Interviewer: What is the target, and where does the binder sit?

Designer: It is a pentapeptide repeat protein from Bacillota. A helical minibinder of 77 residues lies against a largely hydrophobic surface formed by the target's helices and nearby loops. Every structure and outcome here is a computed prediction, not a laboratory measurement.

Interviewer: The target sequence is: MHKSTSQIHIIACSLIREAEDVTYLDPHLLIEFDIVGLRSKVNDILVKASELIRAEVIDKIKIQTKHKKTMGKKIDFIGAKLRNSNFNGANLRGAFLIAADLRNTDFSYADLIGADFRDADVRGANLSKSIFLTQAQVNCSKGDKSTKIPELLIRPKHWNIG

The starting binder, our first baseline, is: MFFEIFERLAEKIASRGGIGGEEAYTMEEIIVQARFLMELVAVFDPDKKEELKERLRKLEERFSNFLRSLEEEEEEE

Co-folded model of the target and the binder:
């Protein structure tokens, strides 16, 4: 086990307990809790974890590295035709995926924090092992029953149309 | 459903001008942060997945109970 991975795991478990304990505070103490501080600590370990997870995956999936290093810091895929793409392990943090055609795209272990999925077509896409996908991102996208999402998220009702 | 509860709270706060809403938003944000951490732990330690699902469900229940208590206080006044 990598030392950095063990440290991240220990810190994450500690922060989960802190978060759980805070939910039992009286309302007047709850409002005084430093939520900005908690968010900052959580973000720090999510960034580190993303780097470790994606680096390990990219090393194992050689073929996709041909065109990944040139994506830059901020990726503009607005309206892009990306059907059947392989984004396994990609850094898509903050990417603009608005209205992109992402049908049947593999996002396994891709970092999706802050990515904008408004009106993105994710029918058939595999988001089930993506890193840090939120319910809001799923809700604003266009998926269907073939779209795979993380187990802890809920399929939007509007996906039942297609 | 986690996000359905949040949506109902947001509608109530908008209709009432936010009475009790600051506490509700703080609690919801804490649960969001806990969810990110639980997803992270599940990646590194898949054996904890079922435990973490149960802990998340308990947080969801606490939030739902908190929202219900706000509704009851409103009705009494």
């Amino acid at each position: 086990m990598h030392k950095s991975t063990s440290q991240i795991h220990i810190i994450a478990c500690s922060l989960i307990r802190e978060a759980e304990d805070v939910t039992y505070l009286d309302p007047h103490l709850l409002i005084e809790f430093d939520i900005v501080g908690l968010r900052s600590k959580v973000n720090d370990i999510l960034v580190k974890a993303s780097e470790l997870i994606r680096a390990e995956v990219i090393d194992k999936i050689k073929i996709q590295t041909k065109h990944k290093k040139t994506m830059g810091k901020k990726i503009d895929f607005i309206g892009a035709k990306l059907r059947n793409s392989n984004f396994n392990g990609a850094n898509l943090r903050g990417a603009f995926l608005i209205a992109a055609d992402l049908r049947n795209t593999d996002f396994s272990y891709a970092d999706l924090i802050g990515a904008d999925f408004r009106d993105a077509d994710v029918r058939g896409a595999n988001l089930s092992k993506s890193i840090f996908l939120t319910q809001a991102q799923v809700n604003c996208s266009k998926g269907d029953k073939s779209t795979k999402i993380p187990e802890l998220l809920i399929r939007p009702k509007h996906w039942n149309i297609g | 459903m986690f996000f359905e509860i949040f949506e109902r709270l947001a509608e109530k706060i908008a209709s009432r001008g936010g009475i009790g809403g600051e506490e509700a938003y703080t609690m919801e944000e804490i649960i969001v942060q806990a969810r990110f951490l639980m997803e992270l732990v599940a990646v590194f330690d898949p054996d904890k997945k079922e435990e973490l699902k149960e802990r998340l469900r308990k947080l969801e229940e606490r939030f739902s109970n908190f929202l219900r208590s706000l509704e009851e206080e409103e009705e009494e006044e």

We begin with R62K. Is it beneficial, detrimental or neutral?

Designer: R62, in the binder's third helix, hydrogen-bonds to the backbone of target T23 and rests against Y24. The change is predicted to be neutral, so the baseline stays. Lysine touches both residues without the hydrogen bond, suggesting that this bond adds little.

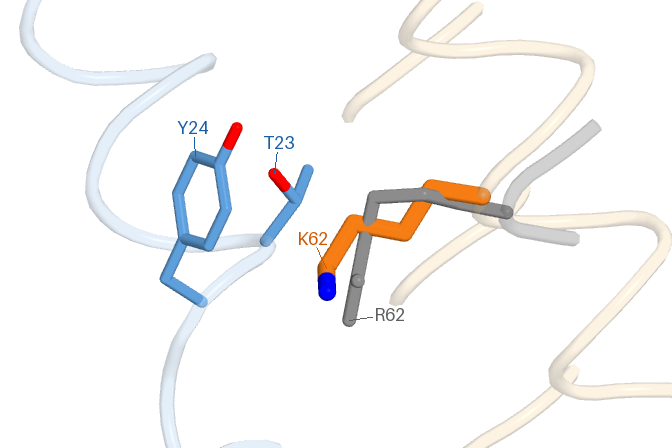
R62K beside target T23 and Y24, with the old side chain in gray, the new in orange and target residues in blue. The close-ups each come from a single predicted structure, whose polar contacts are dashed; some don't hold up in repeat predictions, and the text doesn't count them.

Interviewer: Does the L59F variant gain or lose affinity?

Designer: L59, on the same helix, touches target E20 and T23. The variant loses predicted affinity, and leucine stays. Phenylalanine meets the same residues, so the contacts don't explain the loss; its rigid ring may fit less comfortably.

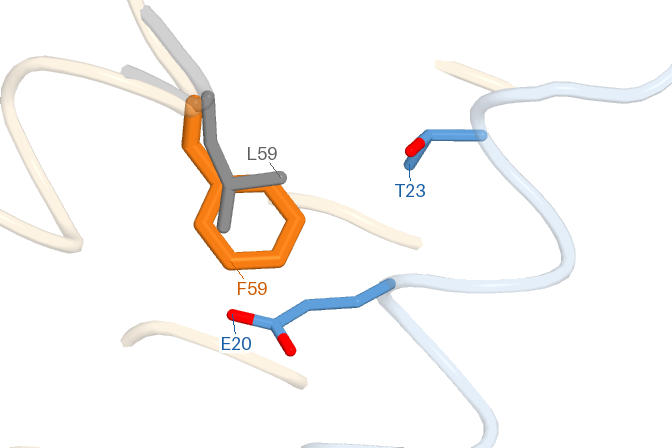
L59F beside target E20 and T23.

Interviewer: Is complex formation favoured or disfavoured by F44L?

Designer: F44 ends the binder's second helix, against target T5, I8, A49 and I53. Formation is predicted to be favoured, and F44L enters the baseline. Leucine touches target H9 and I53. A smaller, more adaptable hydrophobic side chain probably settles more easily between these target helices.

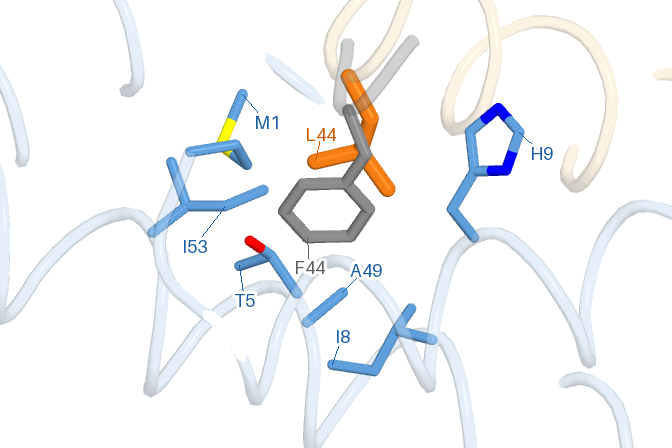
F44L among target T5, I8, H9, A49 and I53.

Interviewer: Is binding worse or better with L40M?

Designer: L40, a turn earlier, lies against target L46 and A49. Predicted binding is unchanged, so leucine remains. Methionine also reaches target I8, I45 and F132, while binder L44 loses target H9. The extra reach may be offset by the cost of ordering a flexible chain.

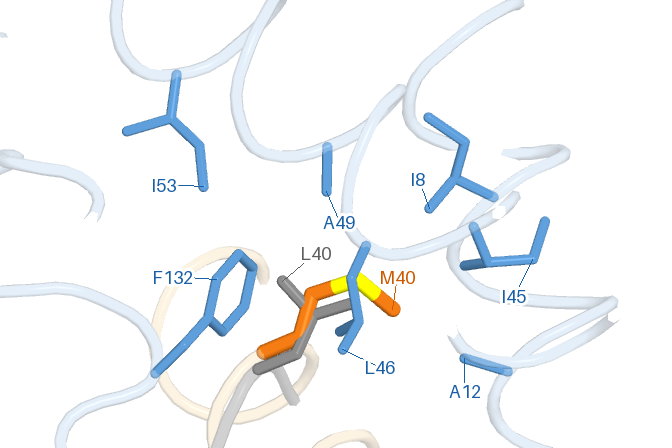
L40M among target I8, I45, L46, A49 and F132.

Interviewer: What happens to predicted affinity with F2I?

Designer: F2, in the binder's first helix, has no lasting contact with the target. Predicted affinity holds steady, and the change is left out. Isoleucine finds no partner either, which fits a position outside the interface.

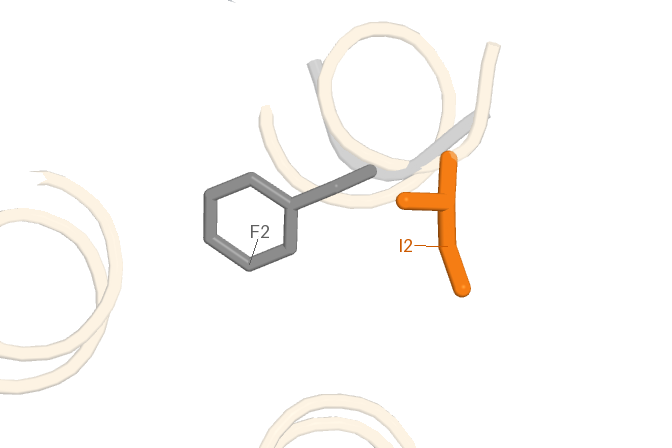
F2I, with the old binder laid onto the new pose and no target residue near enough to draw.

Interviewer: How would you label Q33S: beneficial, detrimental or neutral?

Designer: Q33, midway along the second helix, touches target L38, R39 and V42. The prediction is neutral, and glutamine stays. Serine keeps only V42. Contacts elsewhere rearrange, with binder F36 gaining target F132 and binder L40 losing target L46, for example, so gains and losses may cancel.

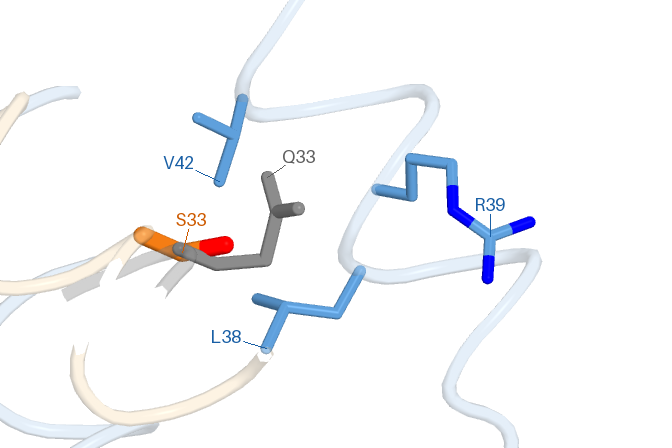
Q33S beside target L38, R39 and V42.

Interviewer: And does Q33L gain or lose affinity?

Designer: It replaces that same glutamine against target L38, R39 and V42. Affinity is predicted to be conserved, so the baseline stands. Leucine keeps those neighbours, and binder F36 again gains target F132. Taken with serine, this suggests that the amide is dispensable here.

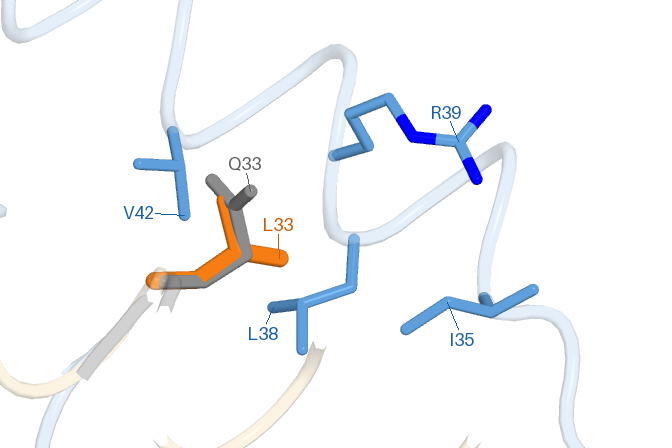
Q33L beside target I35, L38, R39 and V42.

Interviewer: Does L56A favour or disfavour the complex?

Designer: L56, in the third helix, only grazes target L152. Modelled complex formation is unaffected, and leucine is retained. Alanine makes no consistent target contact, so that glancing touch seems to be worth little.

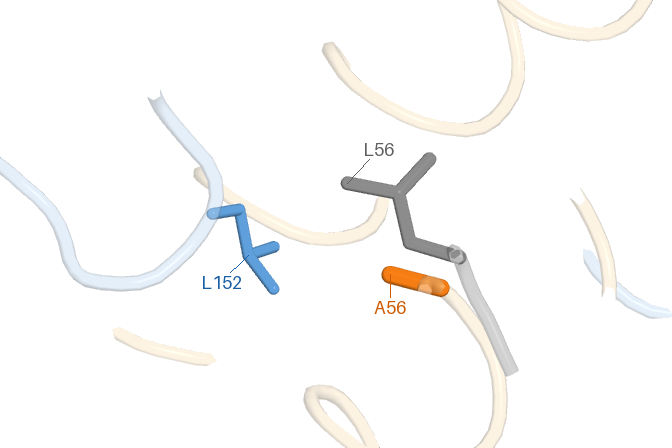
L56A near target L152.

Interviewer: The next step is F36Q. Is binding worse or better?

Designer: F36, in the second helix, sits against target L46 and T134. Predicted binding is better, and F36Q joins F44L in the baseline. Glutamine keeps both contacts. Binder L37 and L40 now reach target I45, and binder L44 trades target I53 for I8. A slimmer, polar side chain may suit the neighbouring threonine and let the helix seat its leucines more snugly.

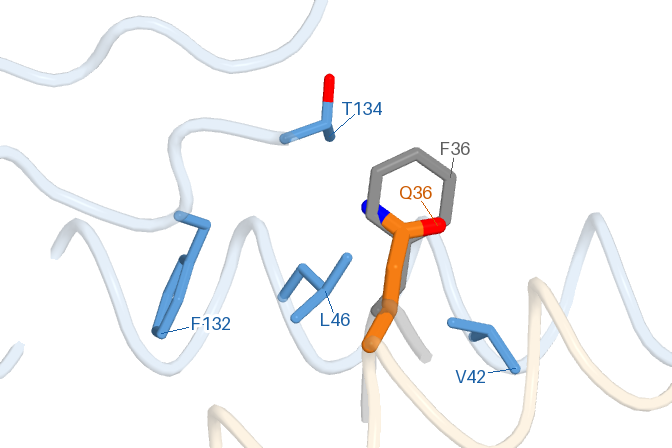
F36Q among target V42, L46, F132 and T134.

Interviewer: How does predicted affinity respond to V43R?

Designer: V43, late in the second helix, brushes target I53 and F132. Predicted affinity falls, so valine stays. Arginine comes close to target K129 and the binder shifts, with its T26 losing target L30 and its M27 losing target T23, although some new contacts form. Repulsion between the positive charges is a plausible cause.

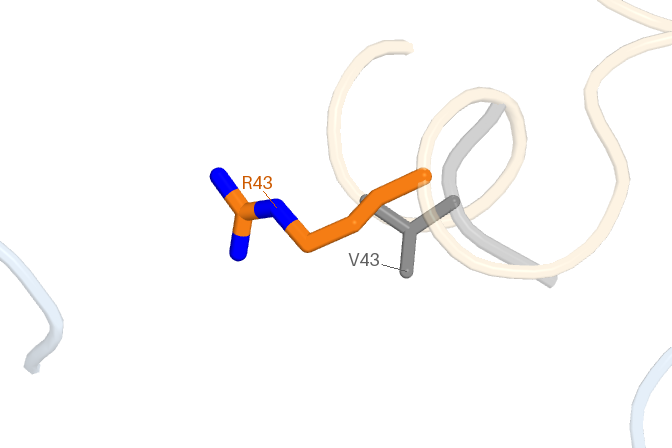
V43R, with the old binder superimposed on the new pose and no target residue close enough to show.

Interviewer: Would you call E29D beneficial, detrimental or neutral?

Designer: E29, in the second helix, touches target I35 and forms a salt bridge with R39. The change is predicted to be detrimental and is dropped. Aspartate preserves both interactions, but binder L37 and L40 lose target I45, and binder L44 loses target I8. Holding the bridge with a shorter side chain may tug the helix out of position.

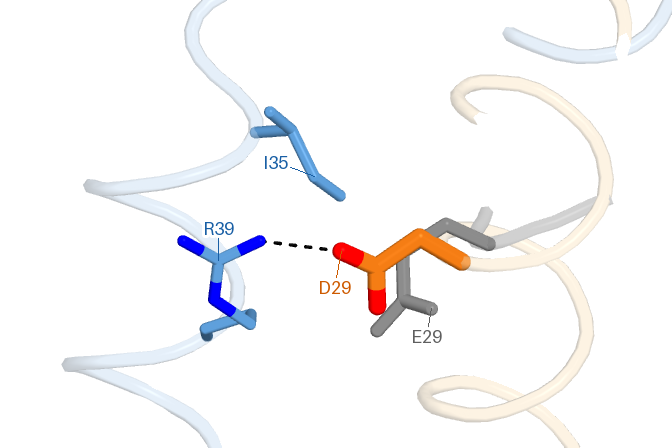
E29D beside target I35 and R39.

Interviewer: Is affinity gained or lost with K49Q?

Designer: In the baseline, K49 on the third helix makes a salt bridge to target E151. The variant is expected to lose affinity, so lysine stays. Glutamine still touches E151 but has no charge to pair with it, the likely source of the loss. Binder L37 and L40 also slip off target I45.

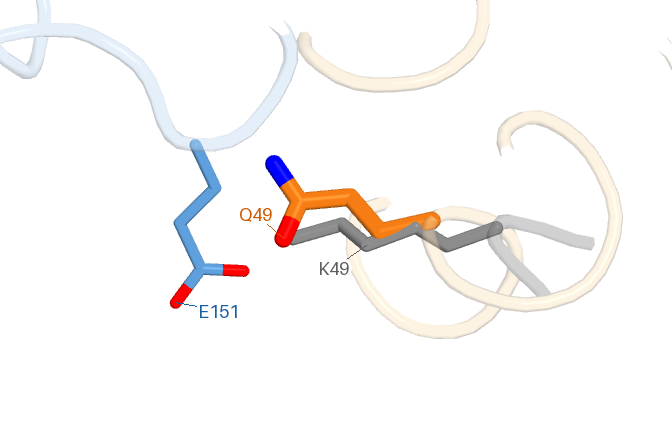
K49Q beside target E151.

Interviewer: Is formation of the complex favoured or disfavoured by R55V?

Designer: R55, also on the third helix, forms a salt bridge with target E20. Formation is predicted to be strongly disfavoured, and the baseline holds. The variant cannot be placed reliably on the target, so there are no new contacts to describe. Valine is short and uncharged, which suggests that the bridge helps anchor the binder.

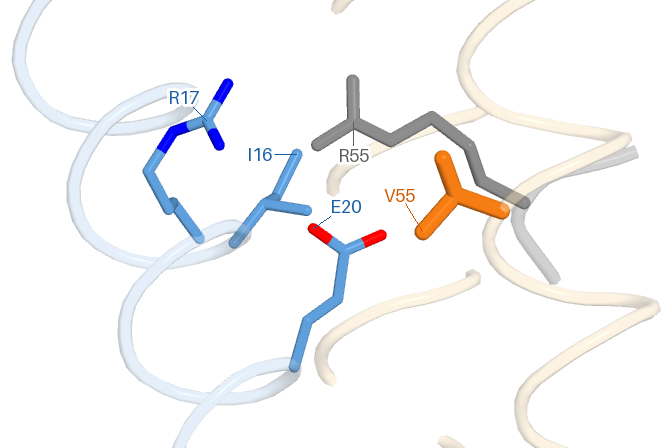
R55V laid onto the earlier design's pose, near target I16, R17 and E20.

Interviewer: What about R55E: worse or better binding?

Designer: Again the starting point is arginine paired with target E20. Predicted binding is far worse, and arginine stays. Glutamate finds no stable partner, and the binder moves, its E23 leaving target P27 and I31 and its T26 leaving target L30. Both replacements remove the positive charge, probably the shared problem, and glutamate may also repel E20.

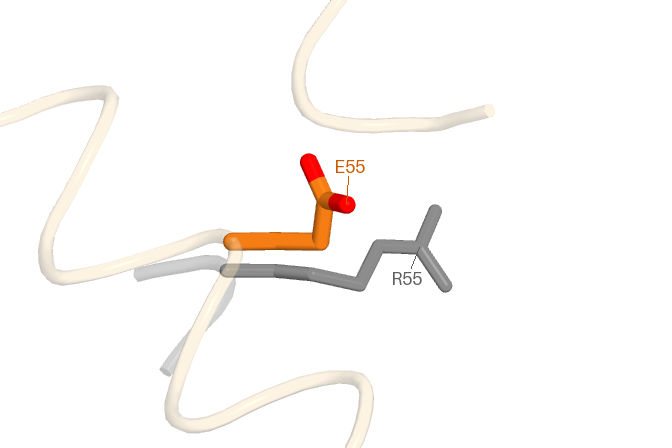
R55E, with the old binder overlaid on the new pose and no target residue within drawing range.

Interviewer: Describe what V32E does to predicted affinity.

Designer: V32 is in the second helix but has no regular target contact. Predicted affinity falls, and the change is set aside. Glutamate has no partner either. Some contacts appear elsewhere, such as binder V43 with target I131, while binder L37 and L40 lose target I45. The effect seems indirect, and its cause is unclear.

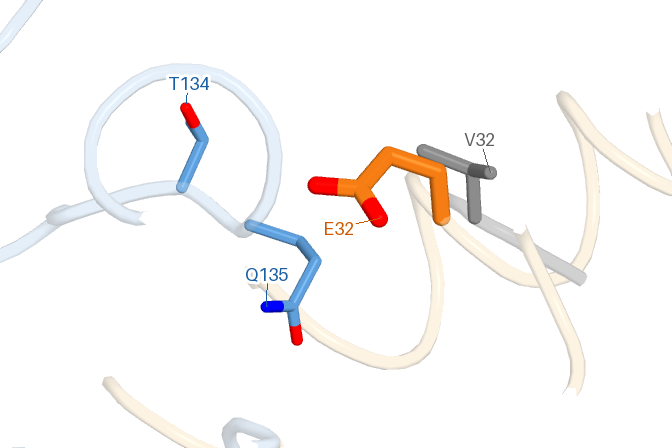
V32E near target T134 and Q135.

Interviewer: Which label fits E23Q: beneficial, detrimental or neutral?

Designer: E23, early in the second helix, leans on target P27 and I31. The computed effect is detrimental, so glutamate remains. Glutamine adds a hydrogen bond to the backbone of P27 but gives up I31. Binder R35 loses its hydrogen bond to the backbone of target L152, and binder L37 and L40 lose target I45. The local gain apparently cannot repay those losses.

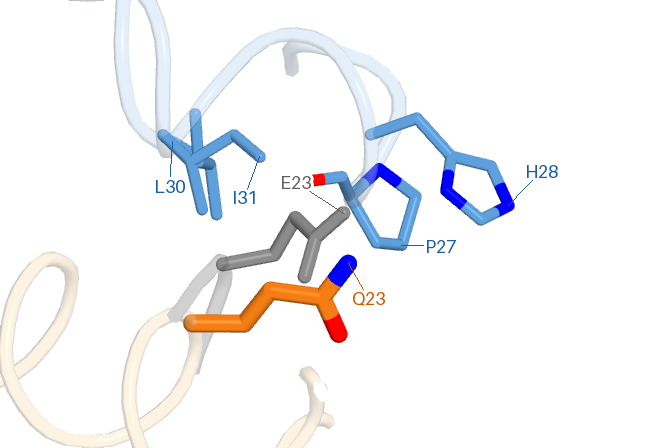
E23Q beside target P27, H28, L30 and I31.

Interviewer: Does L37R gain or lose affinity against the baseline?

Designer: L37 projects from the second helix among target A12, L15, I16, V42 and I45. The variant loses a great deal of predicted affinity and is not kept. No dependable bound arrangement emerges. Arginine would have to shed water and bury its charge among hydrocarbon side chains, which is probably too costly.

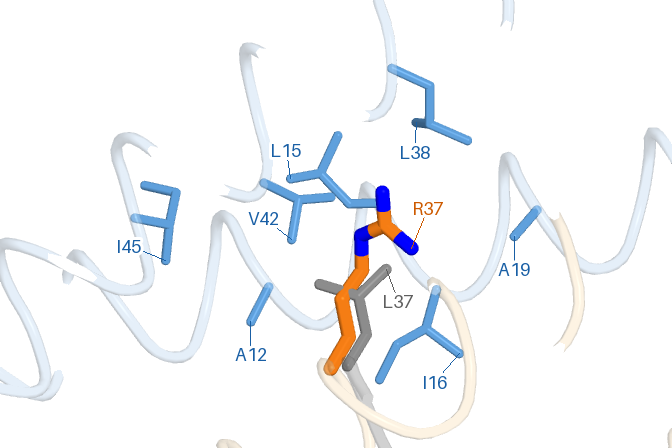
L37R among target A12, L15, I16, V42 and I45.

Interviewer: Is the complex favoured or disfavoured with L52G?

Designer: L52, in the third helix, makes no persistent target contact. The complex is predicted to be disfavoured, so leucine stays. Glycine makes none either, yet binder V41, D45 and F66 lose target C13, H9 and P27, respectively. Glycine tends to destabilise helices and leaves a gap, so it may weaken the structure supporting the interface.

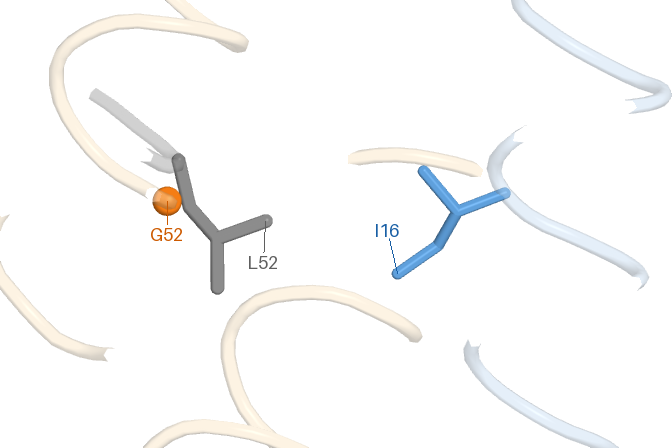
L52G near target I16.

Interviewer: With M38W, is binding worse or better?

Designer: M38, in the second helix, rests on target I16. Binding is predicted to be far worse, and methionine is retained. Tryptophan still touches I16, and a few contacts appear elsewhere, but binder L37 loses target I45, binder V41 loses target C13, and binder D45 loses its hydrogen bond to target H9. The bulky ring may wedge the surfaces apart.

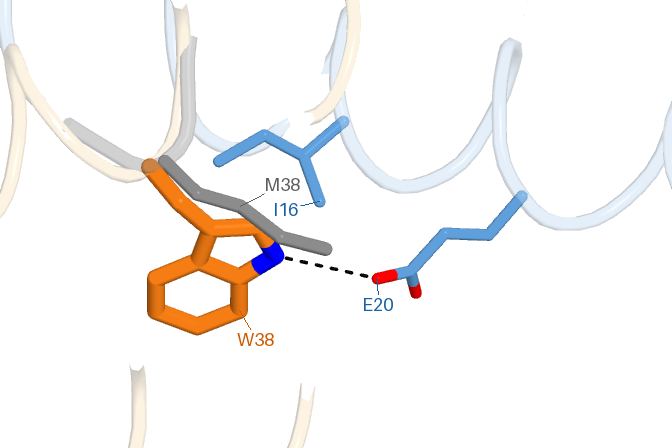
M38W beside target I16 and E20.

Interviewer: Which design comes out best overall?

Designer: The one carrying F44L+F36Q. It is predicted to bind far better than the start, and its interface is modelled with confidence.

Its sequence is: MFFEIFERLAEKIASRGGIGGEEAYTMEEIIVQARQLMELVAVLDPDKKEELKERLRKLEERFSNFLRSLEEEEEEE

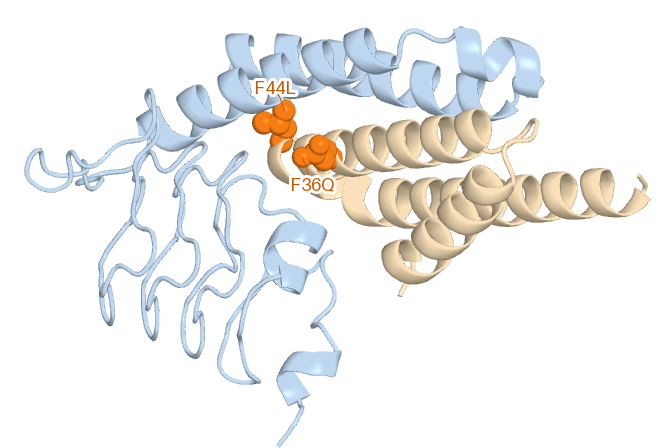
The final complex, with the target in pale blue, the binder in pale orange and the changed side chains, Q36 and L44, as orange spheres.

Interviewer: So what does this target want from a binder?

Designer: The predictions favour a hydrophobic stripe along the binder's second helix. L37 sits at its heart, among target A12, L15, I16, V42 and I45, flanked by binder M27, I30, M38, L40 and V41. Moderate size suits this surface: leucine is preferred to phenylalanine at binder positions 44 and 59, glutamine to phenylalanine at 36, and methionine to tryptophan at 38.

Around the stripe, they favour complementary charges: binder R55 with target E20 above all, binder K49 with target E151, and binder E29, with glutamate's full length, against target R39. Glutamate is also preferred to glutamine at binder position 23, while positions 2, 33, 40, 56 and 62 tolerate the replacements tried.

They argue against putting arginine in the hydrophobic centre or near target K129, and against removing the positive charge facing target E20. They also favour keeping binder V32 and L52, since a residue can matter to the modelled interface without touching the target.